Engineer: The target is the alkaline proteinase inhibitor/outer membrane lipoprotein Omp19 domain-containing protein from an unclassified Bosea, possibly just one domain: MLRYALLISLSSLGLIHTAAAQQPAYAGRWASEAGWCRNKLGTTDEIPMRFTARGVEGFEFACTFDKVGGGNGRWDIAATCRGEGMTEKRRINLSRDGDVLVWSERGKPSRRLSRCG

The starting minibinder, 92 residues long, is: MKEVMAKYREKFEEARAKYKPKLKKEWYPIRKLIIAILKAALKGDEAEQQKLIEKIYAIVKEHLGEEAAEEVKATLEEFKEEALAEWRKAQQ

A model of the two together, with the target as the first chain:
Amino acid sequence: MLRYALLISLSSLGLIHTAAAQQPAYAGRWASEAGWCRNKLGTTDEIPMRFTARGVEGFEFACTFDKVGGGNGRWDIAATCRGEGMTEKRRINLSRDGDVLVWSERGKPSRRLSRCG
Amino acid sequence: MKEVMAKYREKFEEARAKYKPKLKKEWYPIRKLIIAILKAALKGDEAEQQKLIEKIYAIVKEHLGEEAAEEVKATLEEFKEEALAEWRKAQQ
Repeated sequence: MLRYALLISLSSLGLIHTAAAQQPAYAGRWASEAGWCRNKLGTTDEIPMRFTARGVEGFEFACTFDKVGGGNGRWDIAATCRGEGMTEKRRINLSRDGDVLVWSERGKPSRRLSRCG
Repeated sequence: MKEVMAKYREKFEEARAKYKPKLKKEWYPIRKLIIAILKAALKGDEAEQQKLIEKIYAIVKEHLGEEAAEEVKATLEEFKEEALAEWRKAQQ
């Protein structure tokens, strides 16, 4: 009885460590279409974006997140992005609803991204 | 230079939507050439831009014919001229 709870609790040491390493809800691989999720780098420009707590990488671009505000499925991000030979500051809004992440920037159309499994 | 890039991002996206489905496997090499053109524009390198534009023209002409190739080339050359103008202003 308590032996089984202790085994679960010892597994929760990993959970405690996992929780301390937990990524924000926008982290992971996201693609403009679900069919892109298995595409290889270097053969097509239809590849996933990879988000971490501190940035995002995609086809021929990368951003560092200088400041991340918000939470609860909505983030307001000040980012420095490099791509196509340029470096620029961007303000990015992310909104997650289930397996959809919406990327928007003021004055630009929104982009809907599907989660890659 | 950012304004020129922003203006032509929309034009390039329109051309992409029109021609990418028709170019199939040839789209990826063309995408790489377009990125190289953007990098050359930031250096003010007209000769490199023109060389890359002609490579895109040849690929599009071979696969979609001269009318499509001339339309694509015209857009890229228009970008080249505006980007060069902005680069020259930045050198003053």

Where do they meet?

Analyst: At an acidic patch of the target: loop residues G42 to E46, F59, E60, E84, G85 and K108, plus the strand M86 to E88. The binder's second helix makes most of the contacts, while its first contributes M5 and K20. All structures and binding effects here are computer predictions, not laboratory measurements.

Engineer: The template, our best design so far, is initially that starting sequence. What does K2→E + R31→F + L42→F do?

Analyst: Predicted affinity is much lower, with no reliable binding arrangement. Binder R31 forms salt bridges with target D45 and E84, which phenylalanine cannot. That is a plausible cause, though the mutations beside target M86, at positions 2 and 42, may contribute.

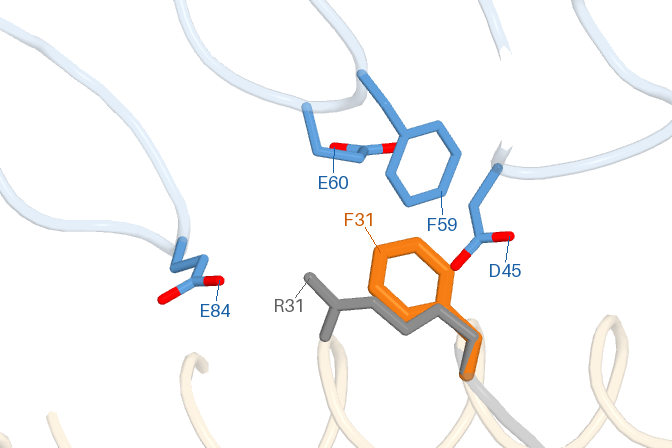
R31→F overlaid on the template's pose near target D45, F59, E60 and E84, with the old side chain gray, the new orange and target residues blue. Only one of the repeated predictions is pictured each time, with dashes for its possible hydrogen bonds; only those that persist from model to model count as bonds in the text.

Engineer: And M5→F + I35→R?

Analyst: The modelled interface deteriorates sharply, and the binder's placement becomes uncertain. Its M5 rests on target M86, and I35 on F59 and E60. Both replacements are bulkier and may not fit.

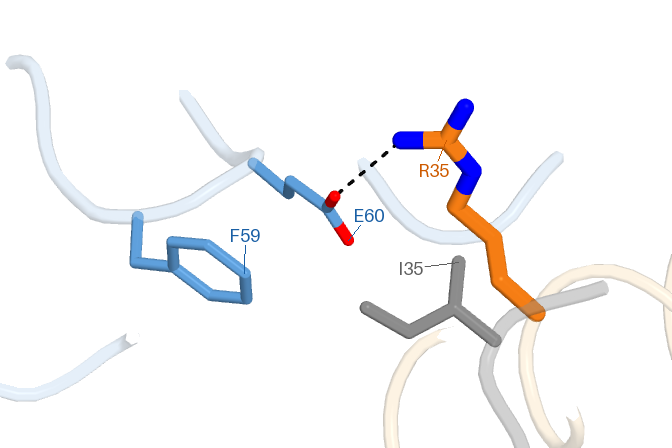
I35→R beside target F59 and E60.

Engineer: How about P29→E + K39→M + A74→K + E81→K?

Analyst: Predicted affinity drops steeply, without a dependable pose. Of these binder residues, only K39 steadily touches the target, at E84. Losing its positive charge may matter, as may effects of the others on the fold.

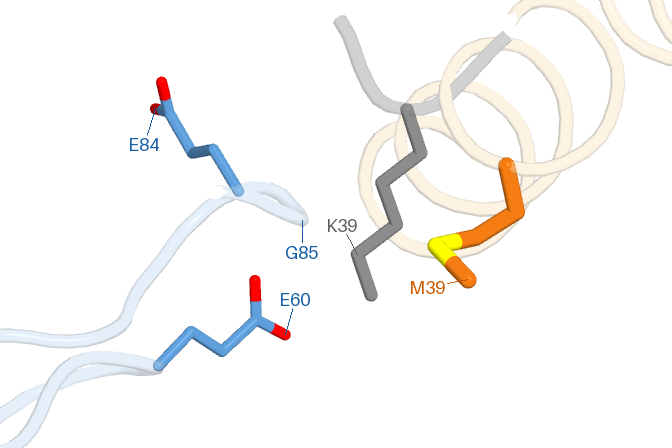
K39→M near target E60, E84 and G85.

Engineer: What happens with R9→N + K32→T?

Analyst: The modelled interface deteriorates greatly, and no convincing complex emerges. Removing binder R9 should ease repulsion from target K108, but threonine cannot keep K32's salt bridge to target E60, perhaps the greater cost.

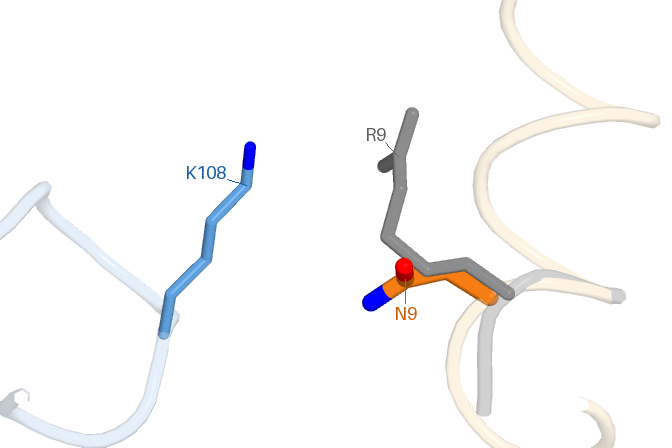
R9→N overlaid on the template's pose near target K108.

Engineer: And R16→Q + L38→K?

Analyst: Predicted affinity is much higher, and this variant becomes the template. Binder L38 merely leans against target E84, whereas lysine forms a salt bridge with it. Position 16 makes no steady contact either way, so the new charge pair is the likelier explanation, though it is not tested alone.

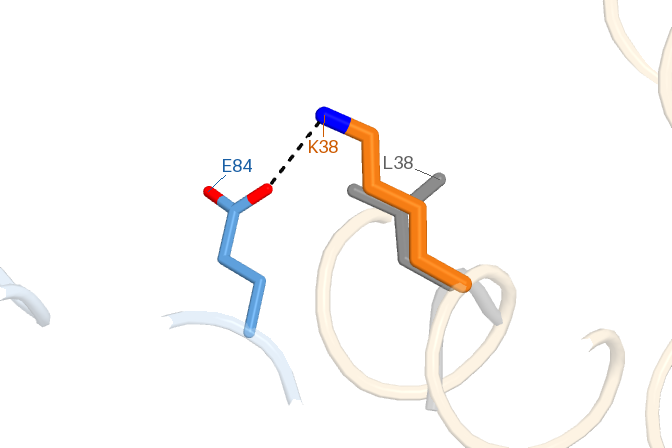
L38→K beside target E84.

Engineer: What about W27→K + I35→N + K39→L?

Analyst: The modelled interface deteriorates severely, leaving no trustworthy pose. The template's W27 hydrogen-bonds to target D45, I35 lies across F59, E60 and E84, and K39 touches E84. Changing all three probably disrupts too much of the helix's binding face.

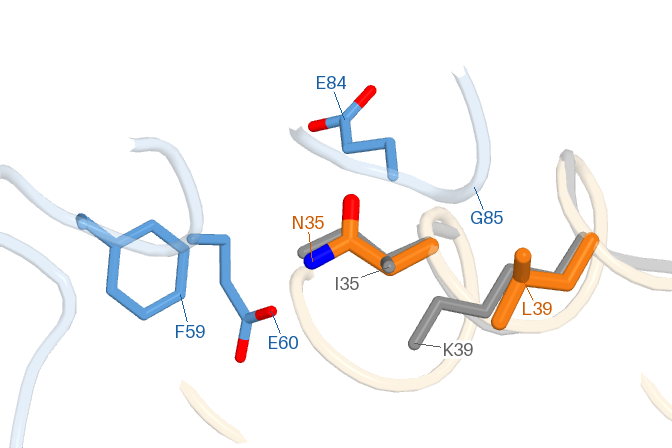
I35→N + K39→L overlaid on the template's pose near target F59, E60, E84 and G85.

Engineer: How does K2→F + M5→A + R9→K + I35→M fare?

Analyst: Predicted affinity is far lower, and the docking is unresolved. Alanine at binder position 5 offers target M86 little surface, and flexible methionine may fit against target F59 less well than branched isoleucine.

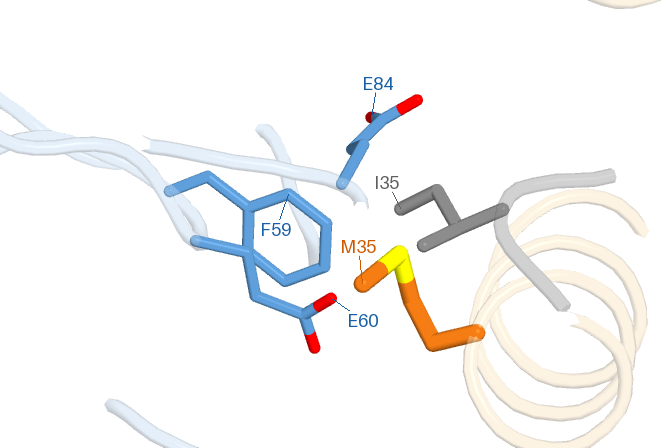
I35→M near target F59, E60 and E84.

Engineer: And K2→Y + M5→H + Q49→M?

Analyst: The modelled interface improves, giving a new template. Binder K2 only grazes target M86 and T87, but tyrosine sits against M86 and E88 and hydrogen-bonds to the T87 backbone. H5 keeps the M86 contact, and position 49 stays off the interface. Tyrosine's added contacts are the likeliest reason.

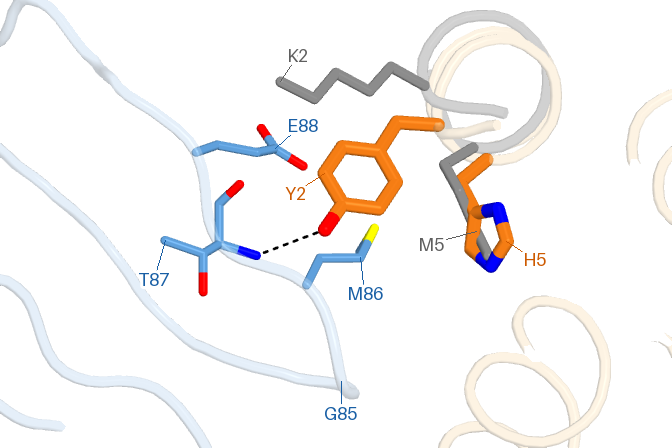
K2→Y + M5→H beside target G85, M86, T87 and E88.

Engineer: What does K25→Y + Y28→G + L42→E + I53→M do?

Analyst: Predicted affinity falls heavily, with no credible placement. Binder Y28 covers target G42 to D45 and F59; glycine removes that ring and tends to destabilize helices. Glutamate at binder position 42 also brings negative charge to an acidic surface, near target G85.

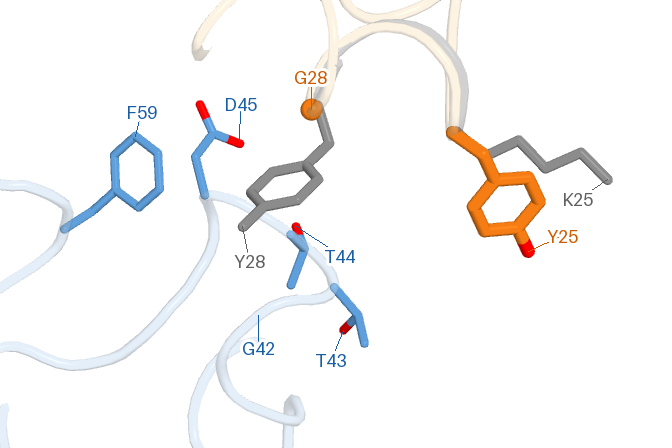
Y28→G + K25→Y overlaid on the template's pose near target G42 to D45 and F59.

Engineer: How about E26→N + A47→E?

Analyst: Predicted affinity is lower, so the template stays. Neither binder position steadily touches the target before or after, and the contacts do not explain the decline.

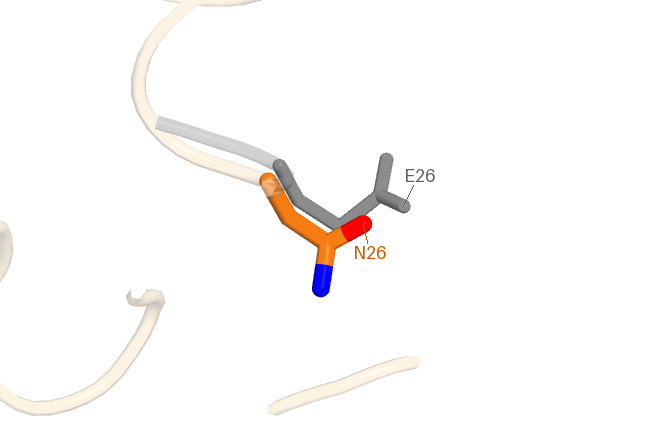
E26→N, with no target residue close enough to draw.

Engineer: And Y2→A + Y28→F + R31→Y + K38→D?

Analyst: The modelled interface deteriorates drastically, and the pose is no longer reliable. The binder gives up Y2's ring and the positive charges that R31 and K38 pair with target D45 and E84. Aspartate would probably repel E84, and the subtler Y28→F cannot be judged separately.

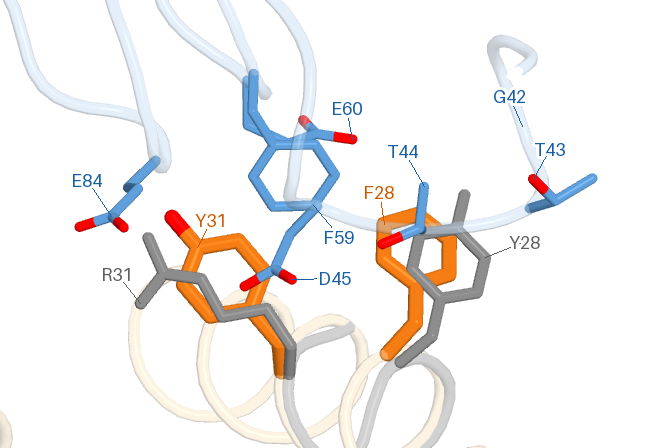
Y28→F + R31→Y overlaid on the template's pose near target G42 to D45, F59, E60 and E84.

Engineer: What comes of Y2→K + I35→R + K38→R + K39→M?

Analyst: Much lower predicted affinity, without a settled arrangement. Although the target is acidic, arginine at binder position 35 again accompanies a large loss, perhaps because target F59 suits a nonpolar neighbor. Y2's ring and K39's charge go too.

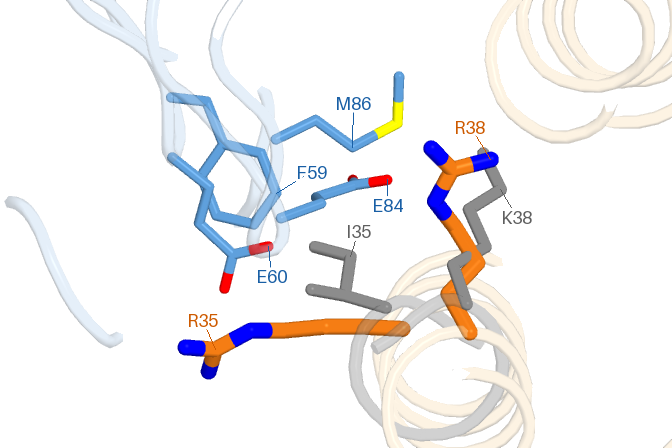
I35→R + K38→R near target F59, E60, E84 and M86.

Engineer: And Y2→K + I35→V + K38→R?

Analyst: The modelled interface deteriorates substantially, though a pose remains. Binder K2 keeps target M86 and the T87 hydrogen bond but loses E88. The shorter V35 no longer reaches target F59. Binder R38 still pairs with E84, while R31 loses its bridge to D45. Even conservative mutations may loosen the fit.

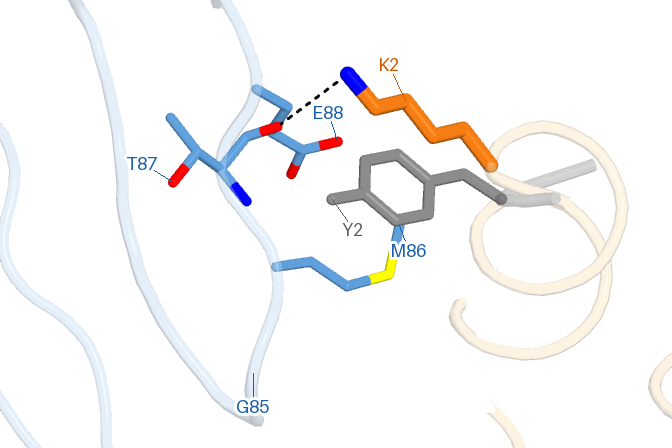
Y2→K beside target G85, M86, T87 and E88.

Engineer: What about Y2→M + R9→K + K20→Y + R31→M?

Analyst: Predicted affinity is greatly reduced, and the binder finds no clear position. Its K20 bridges to target D45 and E46, and R31 to D45 and E84. Neutralizing both probably leaves those acids without partners, on top of losing Y2's ring.

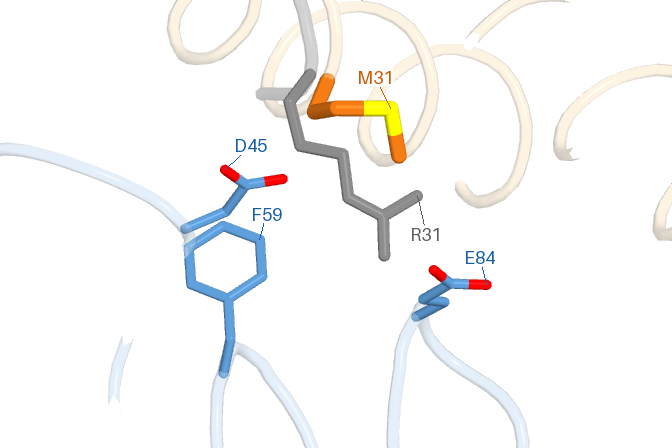
R31→M overlaid on the template's pose near target D45, F59 and E84.

Engineer: And Y2→E + Y28→K?

Analyst: A large deterioration of the modelled interface, with no dependable complex. Binder E2 would sit near the like-charged target E88, and lysine probably cannot reproduce Y28's broad contact with the target's G42 to D45 loop.

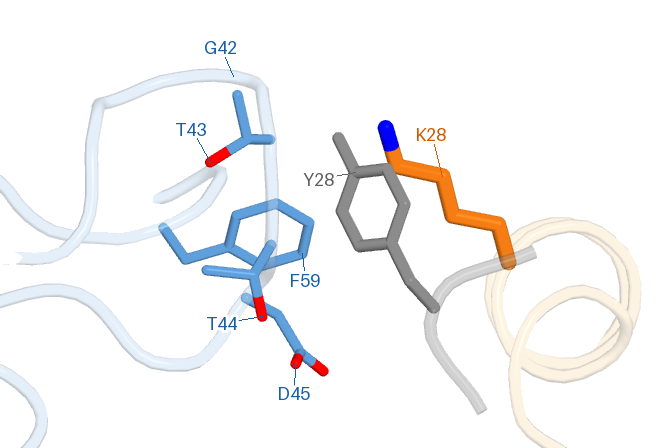
Y28→K near target G42 to D45 and F59.

Engineer: How does L33→A + A47→E + T75→L + E81→K fare?

Analyst: Predicted affinity is higher, and this variant takes over as the template. None of these positions steadily touches the target, so the effect is presumably indirect. Binder K32 regains its bridge to target E60, while Y28 loses contact with target D45, and K39 with G85. A47→E and E81→K each appear in an earlier losing variant, so neither guarantees a gain.

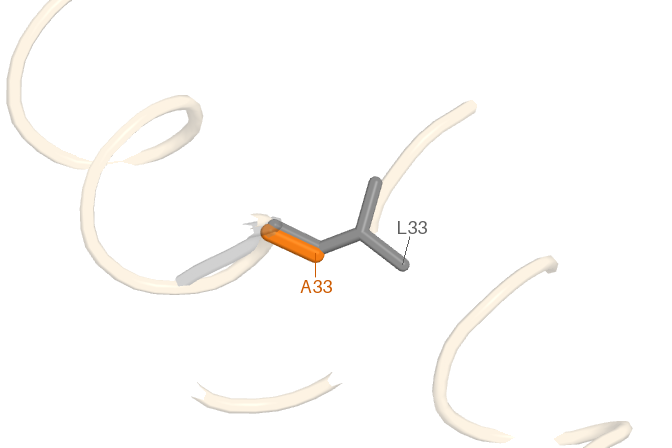
L33→A, with no target residue close enough to draw.

Engineer: And Y2→L + R9→M + K32→H + K38→E?

Analyst: The modelled interface deteriorates sharply, with no well-supported pose. In this template, binder R9 pairs with target E88, K32 with E60, and K38 with E84. The mutations remove or reverse those charges and discard Y2's ring, which together probably explains the loss.

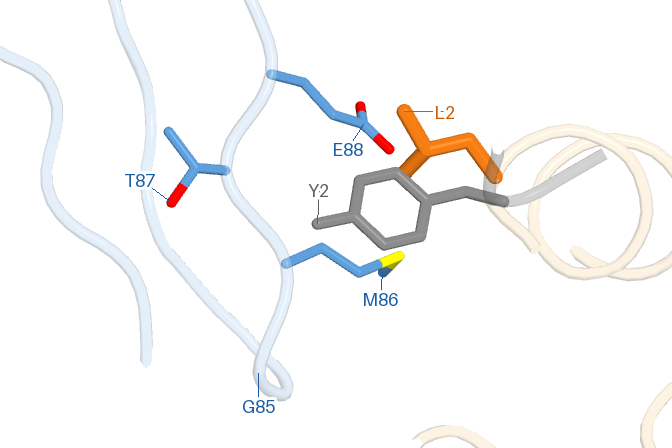
Y2→L overlaid on the template's pose near target G85, M86, T87 and E88.

Engineer: Which design is best overall?

Analyst: The template carrying K2→Y + M5→H + R16→Q + L33→A + L38→K + A47→E + Q49→M + T75→L + E81→K. Its predicted affinity is far higher than the start's, and its interface is modelled with confidence: MYEVHAKYREKFEEAQAKYKPKLKKEWYPIRKAIIAIKKAALKGDEEEMQKLIEKIYAIVKEHLGEEAAEEVKALLEEFKKEALAEWRKAQQ

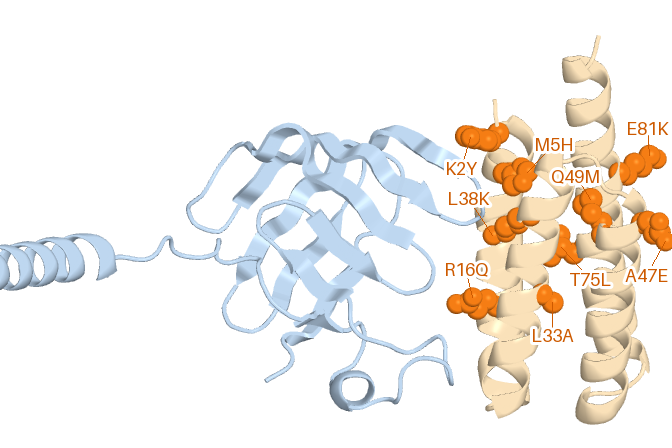
The final complex, with the target pale blue, the binder pale orange and side chains differing from the start as orange spheres.

Engineer: What does this target want from a binder?

Analyst: The predictions favor positive charges that reach its acids: binder K38 and K39 at target E84, K32 at E60, K20 at D45 and E46, and R9 at E88. Binder R31 lies against D45 and F59, though its earlier salt bridges are absent from the final model.

They also favor aromatic and nonpolar contacts. Binder Y2 meets the target's M86 to E88 strand, with H5 alongside. Y28 covers target G42 to T44 and F59, hydrogen-bonding to the G42 backbone, while W27 hydrogen-bonds to D45. Binder I35 sits on target F59, and L42 on G85.

Mutations always come in groups, so individual roles remain inferences. Still, the predictions argue against acids at binder positions 2, 38 and 42, against neutralizing the charge pairs, and against replacing Y2, Y28, R31 or I35.